Mutational analysis of a minibinder against a Marinobacter DUF2384 domain-containing protein

The helical site on this DUF2384 domain-containing protein from Marinobacter posed a problem of mixed chemistry. Nonpolar side chains lay among lysines, arginines and aspartates, so a binder had to cover a greasy surface while accommodating the surrounding charges.

Target sequence: MESNEGPAVPTDKAAVALKGFRHIMAQWGCLEAEQKQLLGLSQAEFDELTADKSAEMSGQVLERISYLMGIARALDTLYPSDDRAAERIRKPTTDQPFCGLSPLAFMLANPQDGPRLTRRYFDWKTQV

Starting 82-residue minibinder: SEERERRAVRLANRYADEAERRHREGRLSSEALLELLLFVFQVVDPGSRVPTAAARAAYRAFAEELGLEDGAEEVERYARRR

This is the structural model for those sequences.
Amino acid sequence: MESNEGPAVPTDKAAVALKGFRHIMAQWGCLEAEQKQLLGLSQAEFDELTADKSAEMSGQVLERISYLMGIARALDTLYPSDDRAAERIRKPTTDQPFCGLSPLAFMLANPQDGPRLTRRYFDWKTQV
Amino acid sequence: SEERERRAVRLANRYADEAERRHREGRLSSEALLELLLFVFQVVDPGSRVPTAAARAAYRAFAEELGLEDGAEEVERYARRR
């Protein structure tokens, strides 16, 4: 099983991360089903995490939120209005890794690696 | 130390709670809330990219308004500690 020396996320740290996640989901206009999918959680796991202010968060969920936070930062840099960020993540994109999917659709279809690869893509875009 | 980390996390939550409240009340823009949340998130994910100068300035101004300038520096130092 996963070692928790590094990845355990106490409830107060999880609370900070969830505030960020919640805000990004609102900015992107993501449905609850999409939010659950982006974190790679079952409905029961998602309900438990989001309903209780003191719920613990796995290191894997924190890592996915971290990727989403980085994507949101990149989008804010590239498209400085709320409407444009939500539009961009839904826009079909031919570049790798999306291959014609929108960034959001790509992440929903690939919850294990999608957030990381999408973060990498947008990090690269902000450097140019 | 664990004590410094717990303090930094408490401060991060206080800042985030107040920022969310102001946003609900129409006194903080969606972009400003995002910048504040990105900044305090570094407490829980130290590998985050350093936020923009604007995000740092917003965080410090917000901390000054709340009277928590020493705590703001502590959060910033903790996030940089890599």

All structures and effects described here were computed, not measured. Each mutant was compared with its parent, the best design up to that point. Mutated positions belong to the binder, and their contact partners to the target.

Mutant 1. L37E replaced a helix 2 leucine that rested against target Lys19, Gly20 and His23. When the binder carried it, predicted affinity fell sharply, and the parent was kept. Glu37 still met Gly20 and His23 but lost Lys19. Partly burying a carboxylate probably cost more than these contacts repaid.

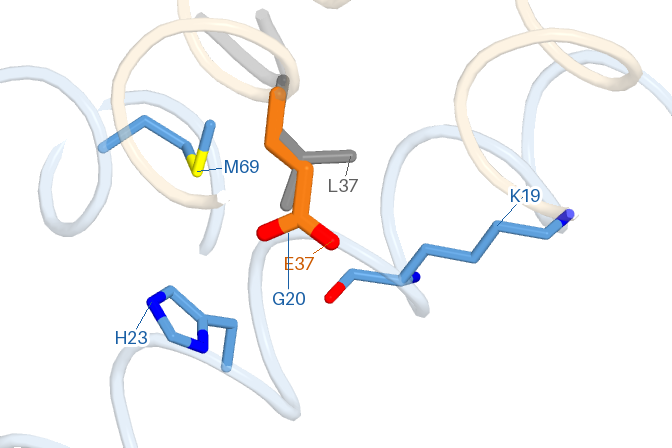
L37E near target Lys19, Gly20, His23 and Met69, with the old side chain gray, the new one orange and target residues blue. Dashes in these pictures mark polar contacts in a single prediction; the text goes by what most predictions agree on, which may be fewer bonds.

Mutant 2. The same L37E mutation was paired with S48A, at a loop serine that grazed target Ser66. Modelled against the target, the pair showed a large loss in affinity and was discarded. Glu37 touched Lys19 and Gly20 but not His23, and Ala48 had no lasting contact. The glutamate alone could have accounted for the loss.

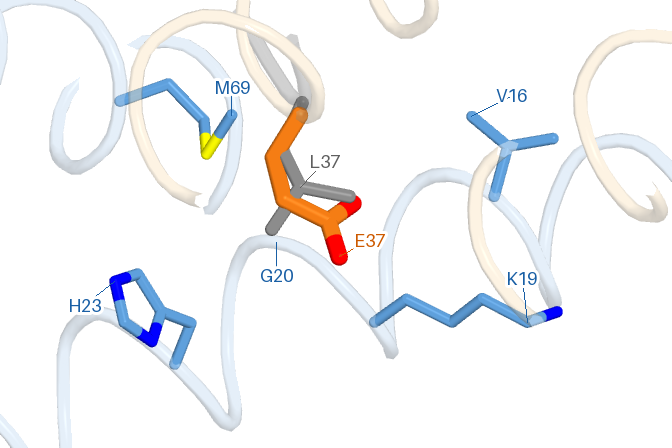
L37E near target Val16, Lys19, Gly20, His23 and Met69.

Mutant 3. A16L enlarged a helix 1 alanine lying against target Lys19, while L28I altered a loop residue without a steady partner. All told, the mutant was predicted to bind far more weakly and was dropped. Leu16 reached target Val16 as well as Lys19, but the binder shifted and its Ser30 lost a hydrogen bond to target Gln27. Crowding at position 16 was plausible, although neither mutation was tested alone.

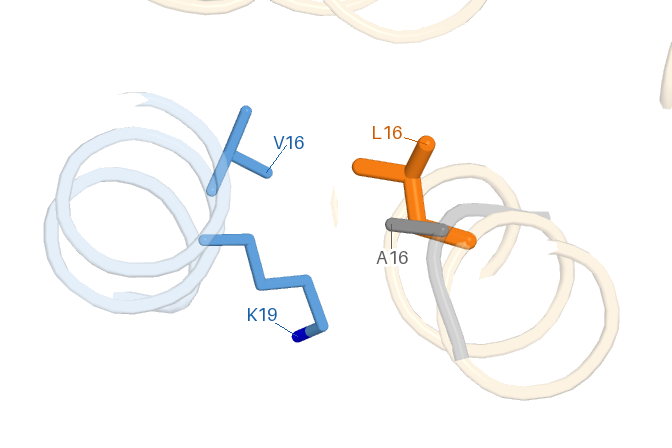
A16L near target Val16 and Lys19.

Mutant 4. L36I in helix 2 and Y59F in helix 3 changed residues that made no consistent target contact. The computed strength of binding grew, and this mutant became the parent. Neither new side chain engaged the target, but binder Asn13 gained contact with target Val16. One or both mutations may have adjusted the binder's internal packing.

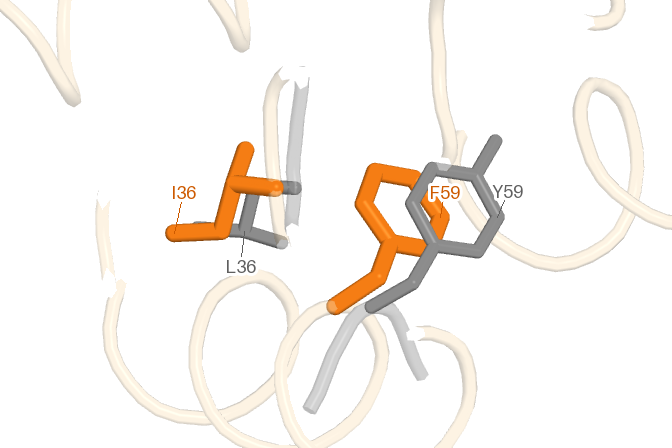
L36I and Y59F, with no target residue close enough to be drawn.

Mutant 5. E31R reversed a helix 2 charge that sat near the likewise negative target Asp82. It seemed not to matter for predicted binding and was not retained. Arg31 formed a salt bridge with Asp76 and hydrogen bonds to the backbones of Asp76, Tyr79 and Pro80. These apparently favorable contacts left the neutral result unexplained.

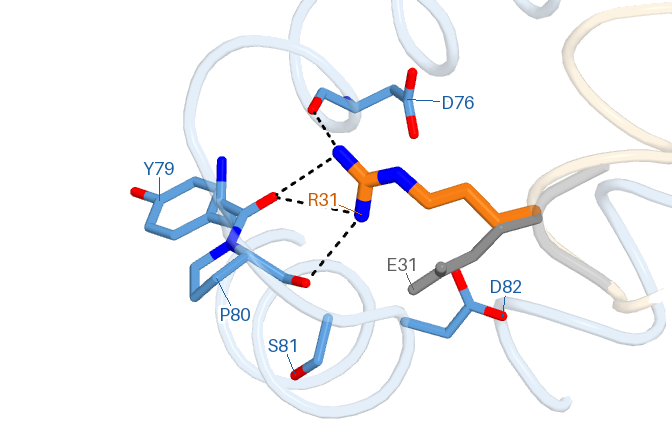
E31R near target Asp76, Tyr79, Pro80, Ser81 and Asp82.

Mutant 6. L34D and F41V altered helix 2, where Leu34 touched target His23 and Asp76, and Phe41 nestled among Ala17, Leu62, Ile65, Ser66 and Met69. With both mutations, expected affinity fell steeply, and the parent stood. Asp34 hydrogen-bonded to His23 and Gln27 but lay near Asp76 and Asp82, while Val41 reached only Met69. Charge repulsion and lost packing could each have contributed.

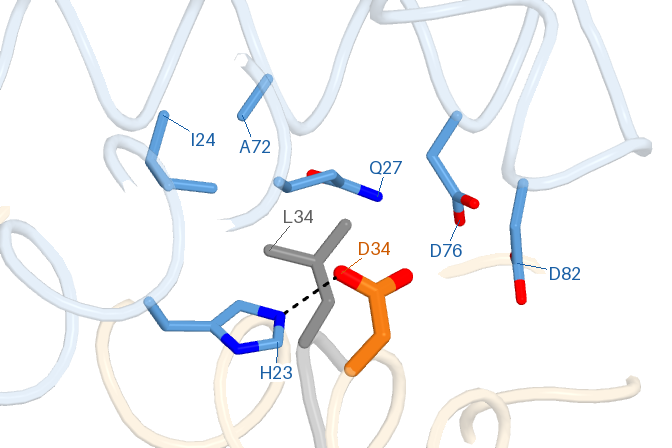
L34D near target His23, Ile24, Gln27, Ala72, Asp76 and Asp82.

Mutant 7. E5Q neutralized a helix 1 glutamate salt-bridged to target Lys13, and F41L replaced the same nestled ring with leucine. The prediction was a large loss in affinity, and neither was kept. Gln5 only brushed Lys13, and Leu41 retained just Ser66 and Met69. As with valine, the smaller side chain probably underfilled the ring's site, though its effect was not isolated.

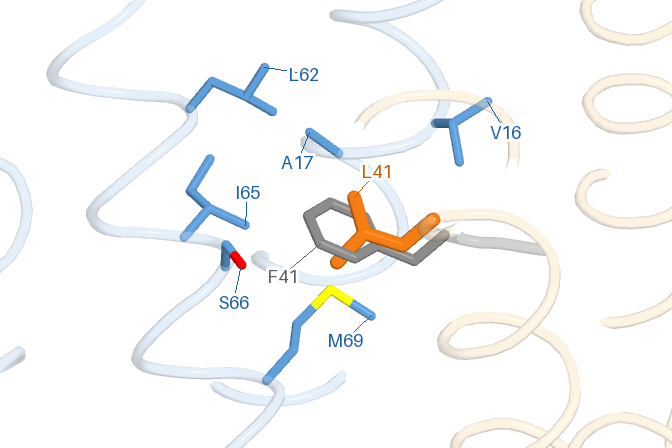
F41L near target Val16, Ala17, Leu62, Ile65, Ser66 and Met69.

Mutant 8. V9D replaced a helix 1 valine lying on target Asp12 and Lys13, and R49Y a loop arginine paired with Asp123 and close to Arg119. Overall, the mutant bound much more weakly in the model and was set aside. The binder moved, with Asp9 hydrogen-bonding to target Thr77 and Tyr49 meeting target Val16, while binder Asn13 lost its hydrogen bonds. Repulsion from Asp12 or the lost salt bridge may have displaced it.

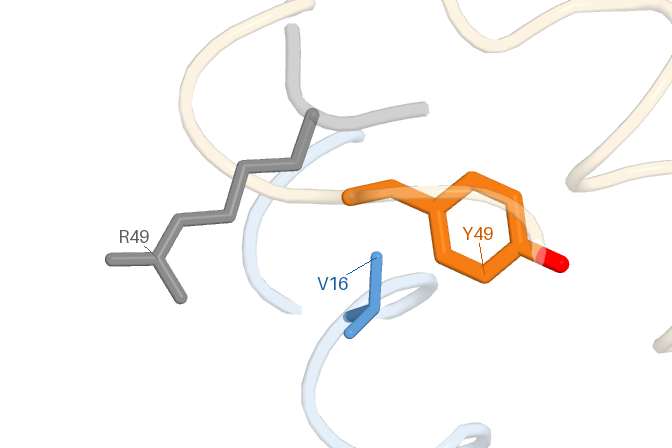
R49Y near target Val16, with the old binder superposed on the new pose.

Mutant 9. E20L removed a helix 1 glutamate that touched target Lys19 and paired with Arg22, and V44A trimmed a helix 2 valine contacting Lys13, Val16 and Leu62. Predicted binding strength shrank, so the parent remained. Leu20 kept Lys19 without the salt bridge, and Ala44 no longer reached Leu62. Either loss could have mattered.

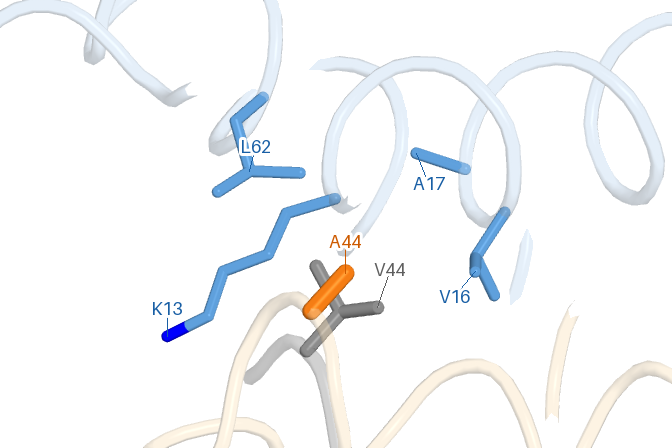
V44A near target Lys13, Val16, Ala17 and Leu62.

Mutant 10. L37E was introduced into the parent bearing L36I and Y59F, where Leu37 still covered target Lys19, Gly20 and His23. It appeared to hurt modelled binding and was rejected. Glu37 lost His23 and formed no salt bridge with neighboring Lys19, again suggesting that this surface suited a nonpolar side chain.

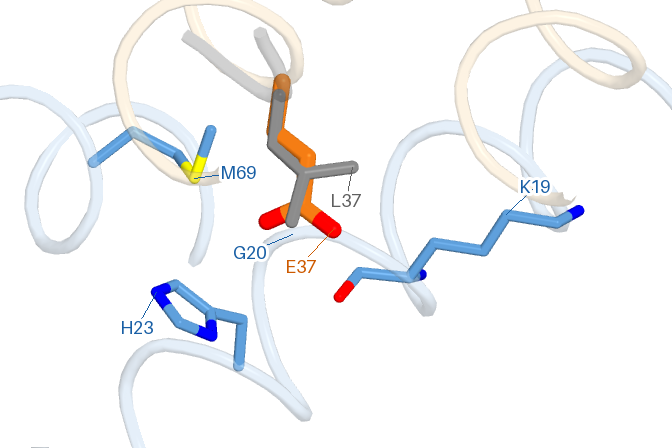
L37E beside target Lys19, Gly20, His23 and Met69.

Mutant 11. P51A replaced a loop proline in marginal contact with target Arg73. When the binder carried it, predicted affinity rose, and the mutant became the parent. Ala51 had no steady partner, but binder Leu34, Val40 and Asp45 gained contacts with target Ala72, Val16 and Leu62, respectively. Other contacts lapsed, including that of binder Val44 with Leu62. Releasing the proline's backbone constraint may have let the interface resettle.

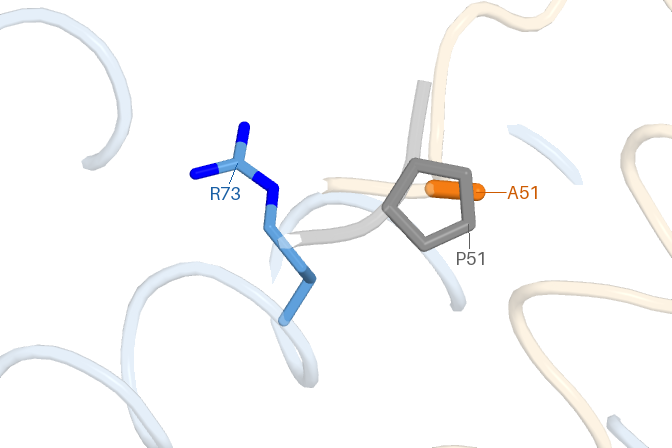
P51A near target Arg73.

Mutant 12. S48A removed the hydroxyl from a loop serine whose backbone hydrogen-bonded to target Arg119. Computed affinity showed essentially no change, and serine was kept. Ala48 preserved the backbone bond, which probably made the hydroxyl dispensable.

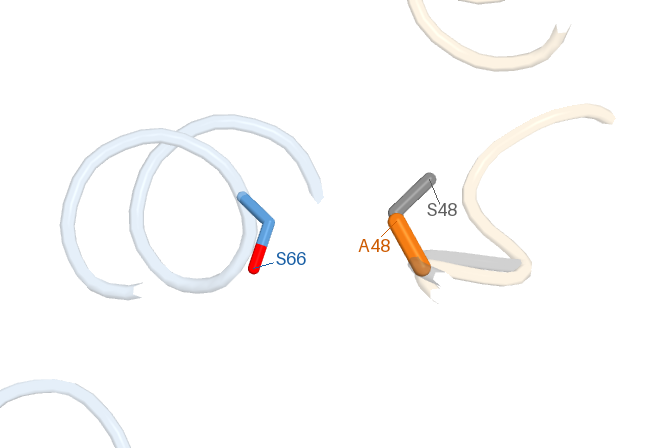
S48A near target Ser66.

Mutant 13. N13W replaced a helix 1 asparagine that touched target Val16 and hydrogen-bonded to Lys19 and the Asp12 backbone. D45F changed a loop aspartate lying against Leu62. Taken together, they were predicted to weaken binding and were not adopted. Trp13 leaned on Val16 and Lys19 without either hydrogen bond, while Phe45 spread over target Val9, Lys13, Ala17 and Leu62. The added packing perhaps failed to offset the lost polar bonds.

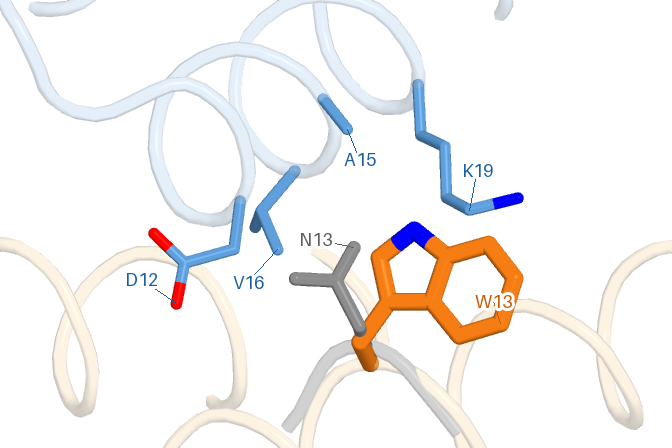
N13W near target Asp12, Ala15, Val16 and Lys19.

Mutant 14. E5L replaced the helix 1 glutamate paired with target Lys13. The modelled strength of binding persisted, and the parent was unchanged. Leu5 scarcely reached Lys13, suggesting that the salt bridge contributed little and that F41L was the likelier cause of the loss in mutant 7.

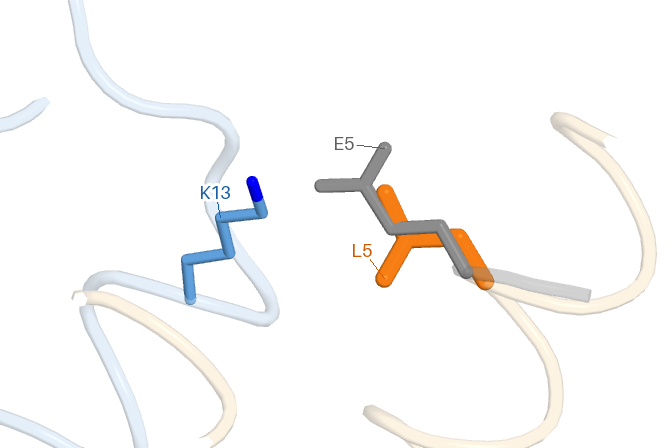
E5L near target Lys13.

Mutant 15. L37A truncated the helix 2 leucine, which now lay against target Lys19 and His23. It seemed to hurt predicted binding severely and was discarded. Ala37 lost both partners and merely skimmed Met69, and binder Ser30 lost its backbone hydrogen bond to His23. Because alanine added no charge, the position probably needed nonpolar bulk as well as neutrality.

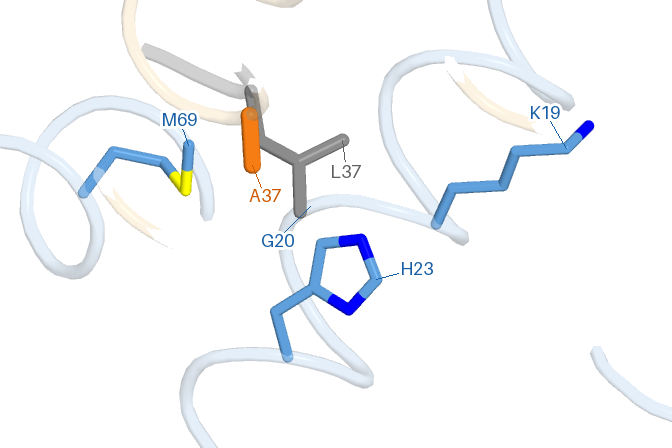
L37A near target Lys19, Gly20, His23 and Met69.

Mutant 16. E5A and D17E altered helix 1 residues salt-bridged to target Lys13 and Lys19, respectively. With both in place, expected affinity held steady, and neither was carried forward. Ala5 had no stable contact, and Glu17 lay against Lys19 without a salt bridge. Both ion pairs appeared expendable, perhaps because water competed for them.

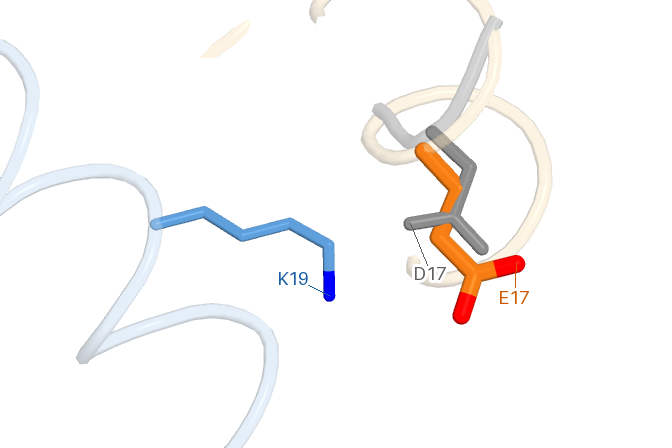
D17E near target Lys19.

The best design overall was mutant 11, which carried L36I, Y59F and P51A and was predicted to bind more strongly than the starting design, with a confidently modelled interface.

Final sequence: SEERERRAVRLANRYADEAERRHREGRLSSEALLEILLFVFQVVDPGSRVATAAARAAFRAFAEELGLEDGAEEVERYARRR

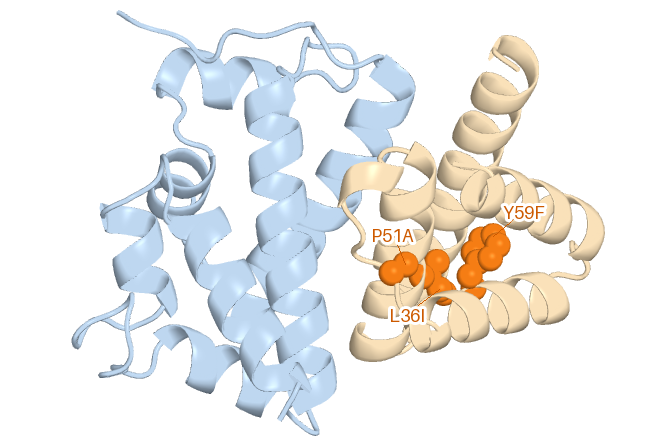
The final complex, with the target pale blue, the binder pale orange and the side chains changed by L36I, P51A and Y59F as orange spheres.

The predictions favored a bulky nonpolar face on binder helix 2. Leu37, against target Lys19 and His23, had the clearest support, tolerating neither glutamate nor alanine. Double mutants also pointed to an aromatic ring at position 41, among target Ala17, Leu62, Ile65, Ser66 and Met69, and more tentatively to Leu34 and Val44. On binder helix 1, paired mutations suggested keeping a nonpolar Val9, a hydrogen-bonding Asn13 and a small Ala16, whereas positions 5 and 17, like 31 and 48 elsewhere, accepted changes without benefit. The predicted gains came from positions with little or no direct contact: Ile36 together with Phe59, and Ala51. The models disfavored placing acidic residues on the nonpolar contacts, shrinking the central hydrophobic side chains, and adding bulk where helix 1 approached target Val16 and Lys19.